The target was U6 snRNA-associated Sm-like protein LSm6, from Saccharomycetales.

Target sequence: MDTEEQKKTTNSVANYLSGITSSPVIVKLNNGFEYHGILSSIDGFMNIVLEKCSEQVGSKVVKNYNELFLRGNNVMYISQA

Starting antibody Fv, with heavy and light chains each numbered sequentially: VH: QVQLQESGPGLVKPSETLSLTCTVSGFSDTFYQIHWVRQAPGKGLEWLGVINDEGETLYNTPFTSRLTISVDTSKNQFSLKLSSVTAADTAVYYCARAETLHLLHWGQGTLVTVSS VL: EIVLTQSPDFQSVTPKEKVTITCRASQSVSIVLHWYQQKPDQSPKLLIKHASQLLSGIPSRFSGSGSGTDFTLTINSLEAEDAATYYCQQNLFGVYTFGQGTKLEIK

Modelled complex:
């Protein structure tokens, strides 16, 4: 087996994360709140920085933020918008 | 304003453990991560690892077997221990605080020399 | 491991000139790339976050651009106080890495 094929397989998760940074995302927290914004930073603890972010409950926008930090231990999932 | 100050012995013998403390003061937010970064004389910056406000750590891969970062939250003191040091570990050691994952506040650094 | 390679390693510059420093990543880091200034005997200072966002208090002569693998720090109309070593840094996947540095000296 070729070492380059192993490296390509290992990089698939990294390519996904790279492809969603600077993109619109939805971050769902464990408490049910959703945050819709541009993914600006993420770390190994799932701490997230969003820009131009709206806080939503049941599809209603309840607050807007220019920049929002979300603690990783509260994050349920991140998806592309 | 956030202030960080590194302290510890400036000279460590080869094969021993380098031990440093970072004291953090003057901040008002509840979230933080403390990073350790070093710089060998005349060389660039090298990231060592990070600890968050819950005590969770992530280490740069070359250091995972030798590095321990810990916190005493009651004193806002963060510790770095690097075991089995050699001359290659001679460097200025910085602690830095991230508030939104960026190394915004840095200590002034402390030189540690590893020498017999 | 993501490797950041800066160019040039060293540049001798004249005040009021435009200076450009590049940073190339071994794989895409999207916009999760930041620029630091380190003056002699001082700690690093964050200048630009997320490729192009200038930190509060940083002179407007500093600017950054790029995404993916190729990034540029520009100093429009250099001042003598800008003599320093500049580092790019990425943390896309939670591991922080620095470029090797670019030293600017005044002619």

Every binding outcome and structure here came from computation, not measurement.

With light Phe93Asp introduced, predicted affinity for the target rose. The phenylalanine in CDR-L3 had rested against target Ala14 and Leu17, both helical residues. Aspartate only grazed target Leu17 and Gly44, but neighbouring light Leu92 now packed against Leu17, so removing the ring may have let the loop settle better. This variant became the parent.

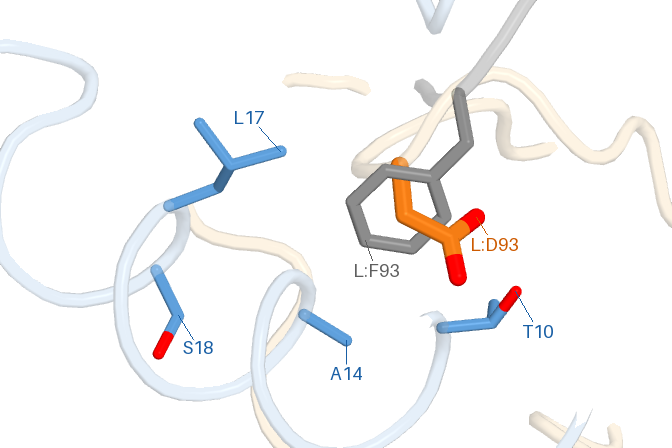
Light Phe93Asp is shown with the old side chain gray, the new one orange, and target Thr10, Ala14, Leu17 and Ser18 blue. Each close-up shows one of several predicted models, with close polar atoms joined by dashes; the text goes by what most predictions agree on, which may be fewer bonds.

Relative to the parent, heavy Thr57Trp with light Asp93Asn weakened the modelled association. Tryptophan in CDR-H2 merely brushed target Phe45, as threonine had, while asparagine lost the aspartate's faint contacts with target Leu17 and Gly44. Neither mutation could be blamed alone, and both were dropped.

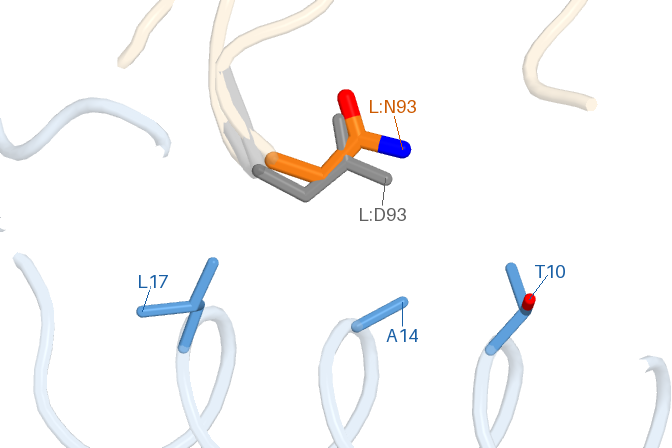
Light Asp93Asn is shown with target Thr10, Ala14 and Leu17.

The prediction for light Ser28Ala placed it below the parent. Both side chains, in CDR-L1, only skimmed target Ser18, so the contacts did not explain the loss. Serine stayed.

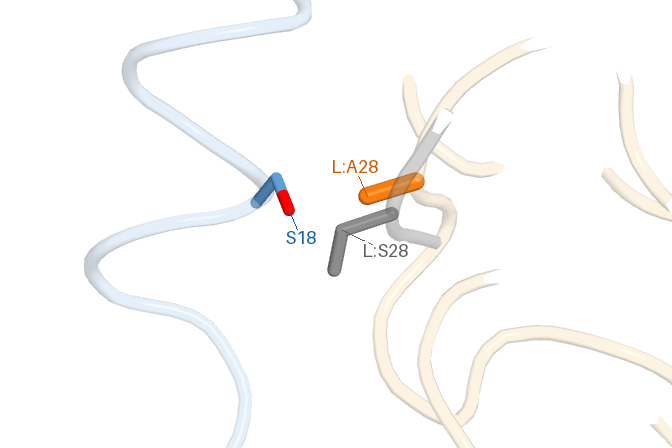
Light Ser28Ala is shown with target Ser18.

For heavy His102Arg, the computed call was that binding went sharply up. Histidine in CDR-H3 had made no lasting contact, whereas arginine formed a salt bridge with Glu67 on a target strand. Its longer reach and dependable positive charge probably suited this carboxylate. The mutation joined light Asp93 in the new parent.

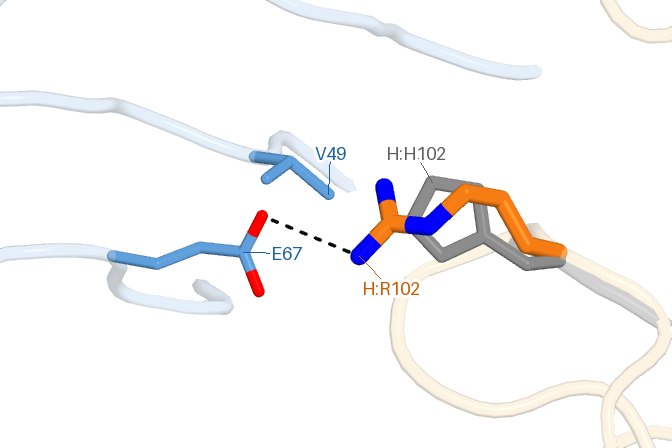
Heavy His102Arg is shown with target Val49 and Glu67.

With heavy Phe31Lys introduced, predicted affinity fell steeply. The CDR-H1 ring had lain against target Phe69 and Arg71. Lysine kept only the Arg71 contact and brought two positive charges together, a likely source of repulsion. Heavy Leu101 also lost its packing against target Asn47. The parent was retained.

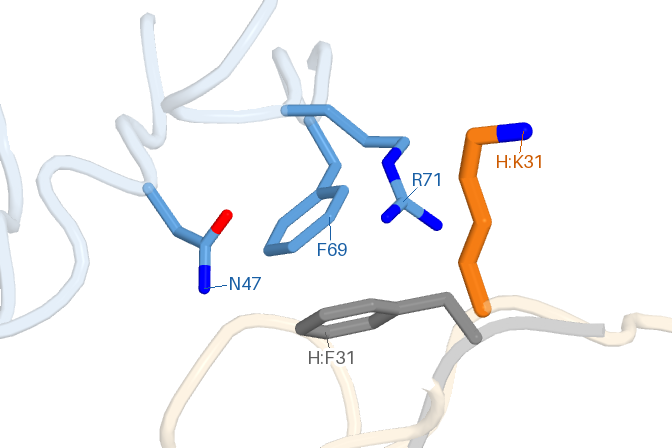
Heavy Phe31Lys is shown with target Asn47, Phe69 and Arg71.

Compared with the parent, heavy Phe31Glu weakened the predicted association. Glutamate packed against target Phe69 and Arg71 and made a salt bridge to the latter, yet heavy Leu101 again lost target Asn47. The complementary charge may explain why this cost less than lysine, but it apparently could not replace an aromatic ring. Phenylalanine stayed.

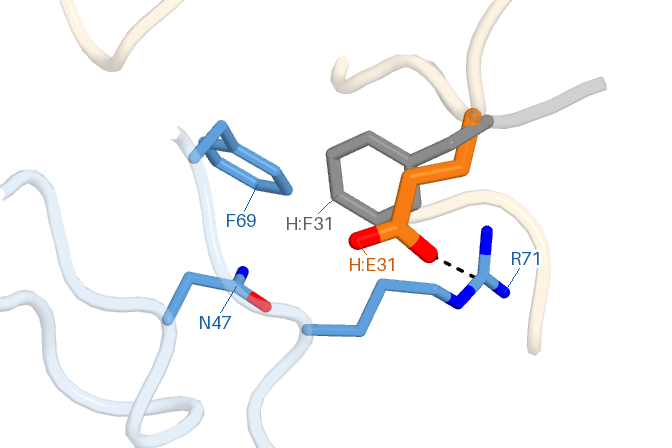
Heavy Phe31Glu is shown with target Asn47, Phe69 and Arg71.

Modelling of light Val32Asn ranked it below the parent. Valine in CDR-L1 had lightly touched target Thr21, Ser40 and Ser41, and asparagine reached only the serines. Nearby, light Ser30 traded its hydrogen bond to the backbone of target Thr21 for one to target Ser22, possibly a poor exchange. The mutation was discarded.

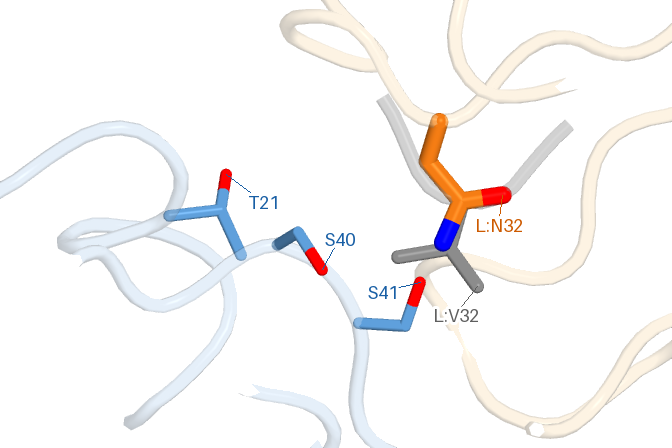
Light Val32Asn is shown with target Thr21, Ser40 and Ser41.

The call for heavy Leu58Asp was that predicted binding stayed about flat. Leucine in CDR-H2 had grazed target Gln6 and Phe45, and aspartate still grazed Phe45. Such marginal contact probably left room for very different chemistry. The parent kept its leucine.

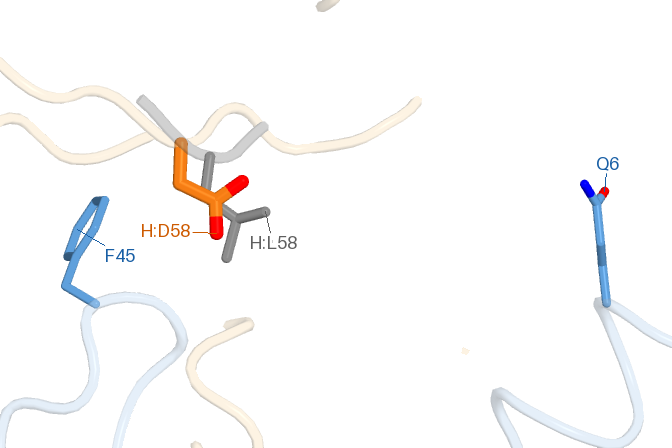
Heavy Leu58Asp is shown with target Gln6 and Phe45.

With heavy Val50Met and light Leu92Trp introduced together, computed affinity dropped substantially. Heavy Val50 in CDR-H2 had packed against target Phe45, but methionine found no steady partner. Light Leu92 had covered target Ala14, Leu17 and Ser18; tryptophan instead met target Leu17, Asp43 and Gly44, with a hydrogen bond between its backbone and that of Gly44. The antibody also sat differently on the target, suggesting that one or both larger side chains did not fit the earlier arrangement. Neither was kept.

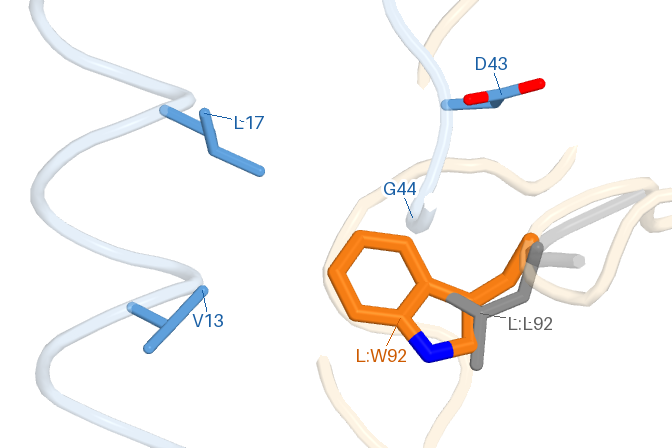
Light Leu92Trp is shown with target Val13, Leu17, Asp43 and Gly44, with the old binder laid onto the new pose.

Relative to the parent, heavy Glu54Ser left the modelled association essentially unaltered. The CDR-H2 glutamate had formed a salt bridge with target Arg71 and a hydrogen bond with target Asn73, and serine made neither. Perhaps those bonds barely repaid the cost of taking polar groups out of water. The parent was unchanged.

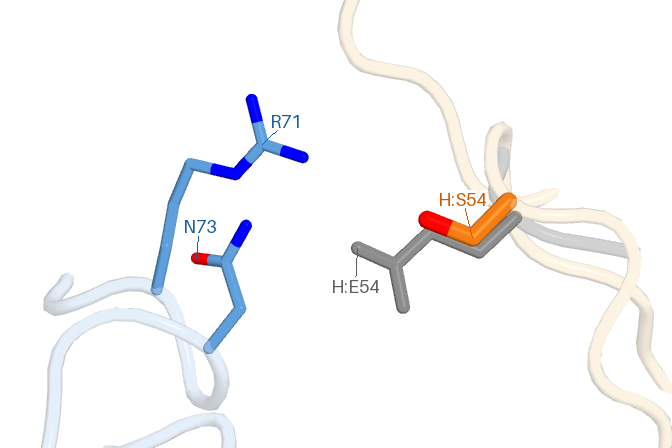
Heavy Glu54Ser is shown with target Arg71 and Asn73.

The prediction for light Ser30Gly placed it far below the parent. Serine had nestled against Thr21 in a target loop and hydrogen-bonded to its backbone. Glycine lost both interactions and may also have made CDR-L1 more flexible. Serine was retained.

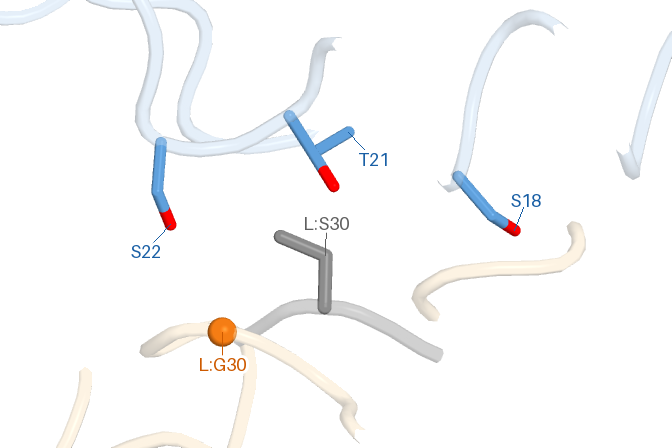
Light Ser30Gly is shown with target Ser18, Thr21 and Ser22.

For heavy Asn52Val with heavy Leu101Lys, the computed call was that binding went sharply down. Heavy Asn52 in CDR-H2 had only brushed target Phe45, whereas heavy Leu101 in CDR-H3 had sat among target strand residues Ser41, Ile42, Asp43, Asn47, Val49 and Phe69. The variant could not be placed reliably, leaving its contacts unknown. Burying a charge in the leucine's site was a plausible cause, although this trial did not separate the mutations. Both were dropped.

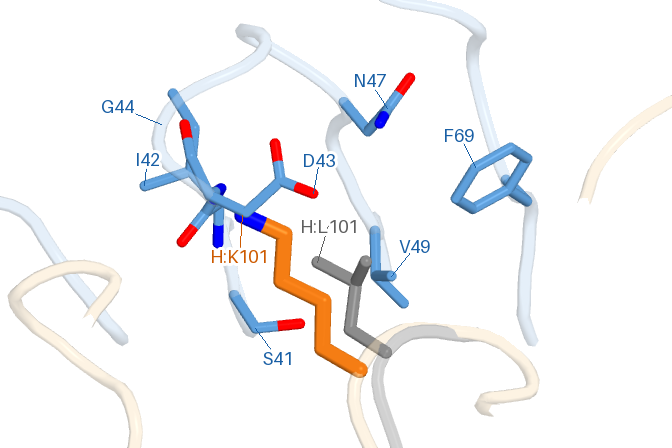
Heavy Leu101Lys is shown with target Ser41, Ile42, Asp43, Asn47, Val49 and Phe69, with the variant laid onto the earlier design's pose.

With light Val32Ala introduced, predicted affinity fell steeply. Alanine lost the valine's glancing contacts with target Thr21, Ser40 and Ser41, although light Ser30 gained a hydrogen bond to target Ser22. Since asparagine had also fared worse, valine's branched, nonpolar bulk may have supported the loop more than its contacts suggested. Valine stayed.

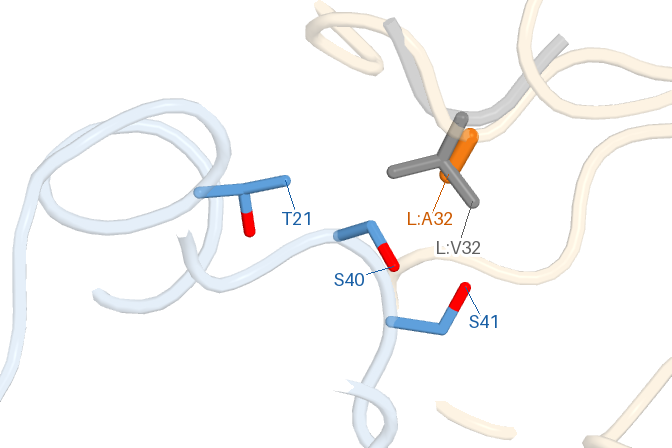
Light Val32Ala is shown with target Thr21, Ser40 and Ser41.

Against the parent, light Ser28Asn with light His50Phe made little difference to the predicted association. Asparagine packed more closely against target Ser18 than serine had. In CDR-L2, phenylalanine gave up the histidine's hydrogen bond to target Glu51 and lay against target Ser40 and Ser41. Gains and losses may have cancelled, and neither mutation was carried forward.

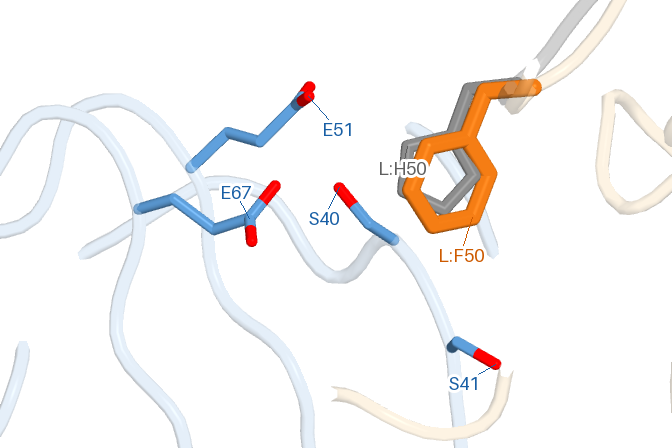
Light His50Phe is shown with target Ser40, Ser41, Glu51 and Glu67.

Modelling of heavy Thr100Leu with light Ile31Leu ranked the pair above the parent. Threonine in CDR-H3 had only skimmed target Ser41, Val49, Glu67 and Phe69, and leucine packed against the last three. In CDR-L1, light Leu31 touched target Ser22 less than isoleucine had, while light Ser30 gained a hydrogen bond to it. Light His50 switched its hydrogen bond from target Glu51 to Ser40. Better coverage of the nonpolar strand surface was a plausible reason for the gain, but neither mutation was tested alone. Both entered the parent.

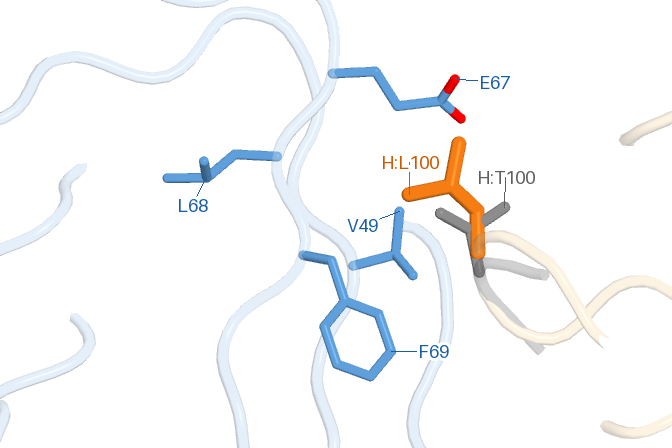
Heavy Thr100Leu is shown with target Val49, Glu67, Leu68 and Phe69.

With heavy Phe31Tyr introduced, predicted affinity held about steady. Tyrosine preserved the packing against target Phe69 and Arg71, and light His50 regained its hydrogen bond to target Glu51. Alongside the lysine and glutamate trials, this suggested that the ring mattered and a hydroxyl added little. Phenylalanine was kept.

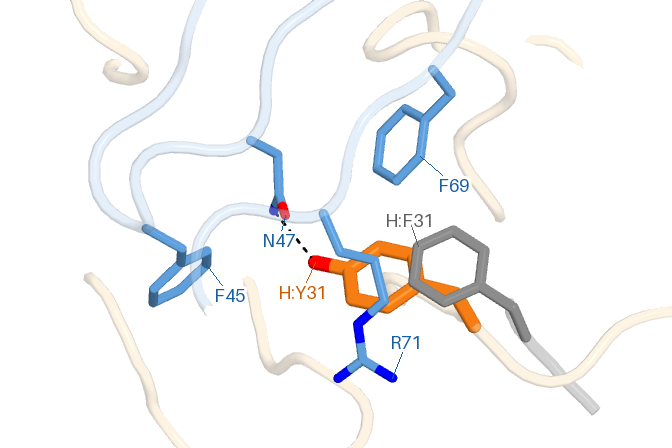
Heavy Phe31Tyr is shown with target Phe45, Asn47, Phe69 and Arg71.

The best design overall carried light Ile31Leu and Phe93Asp with heavy Thr100Leu and His102Arg. It was predicted to bind far better than the starting antibody, and its interface was modelled with confidence.

Final sequence: VH: QVQLQESGPGLVKPSETLSLTCTVSGFSDTFYQIHWVRQAPGKGLEWLGVINDEGETLYNTPFTSRLTISVDTSKNQFSLKLSSVTAADTAVYYCARAELLRLLHWGQGTLVTVSS VL: EIVLTQSPDFQSVTPKEKVTITCRASQSVSLVLHWYQQKPDQSPKLLIKHASQLLSGIPSRFSGSGSGTDFTLTINSLEAEDAATYYCQQNLDGVYTFGQGTKLEIK

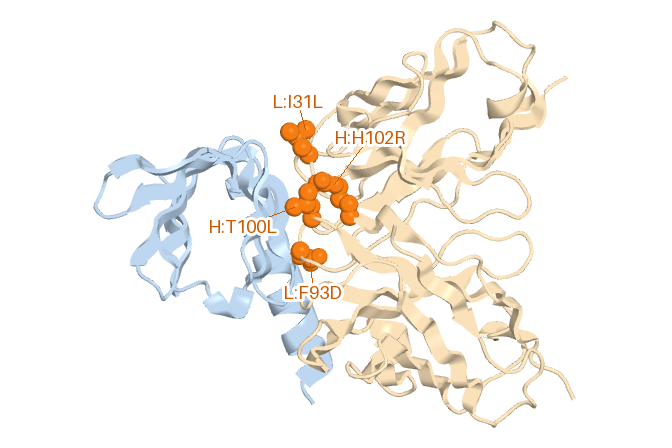
The whole final complex is shown with the target pale blue, the binder pale orange, and side chains that differ from the start as orange spheres.

The predictions favored a binder that covered the target's strands around Val49 and Phe69 with nonpolar side chains, here heavy Leu100 and Leu101, although both positions were varied only in paired trials. They also favored arginine at heavy 102 to meet target Glu67, and an aromatic ring at heavy 31 against target Phe69 and Arg71. On the light chain, they preferred a hydrogen-bonding serine at 30, valine at 32, serine over alanine at 28, and aspartate over phenylalanine at 93, beside a Leu92 that lay along the target helix. Heavy 54 and 58 each tolerated a quite different side chain.

The predictions argued against either charge at heavy 31 and against trimming light 30 or 32. Less certainly, they disfavored lysine at heavy 101 and added bulk at heavy 50 and light 92. A new salt bridge helped predicted binding where it recruited an idle position, but not where it came at the price of a well-packed ring.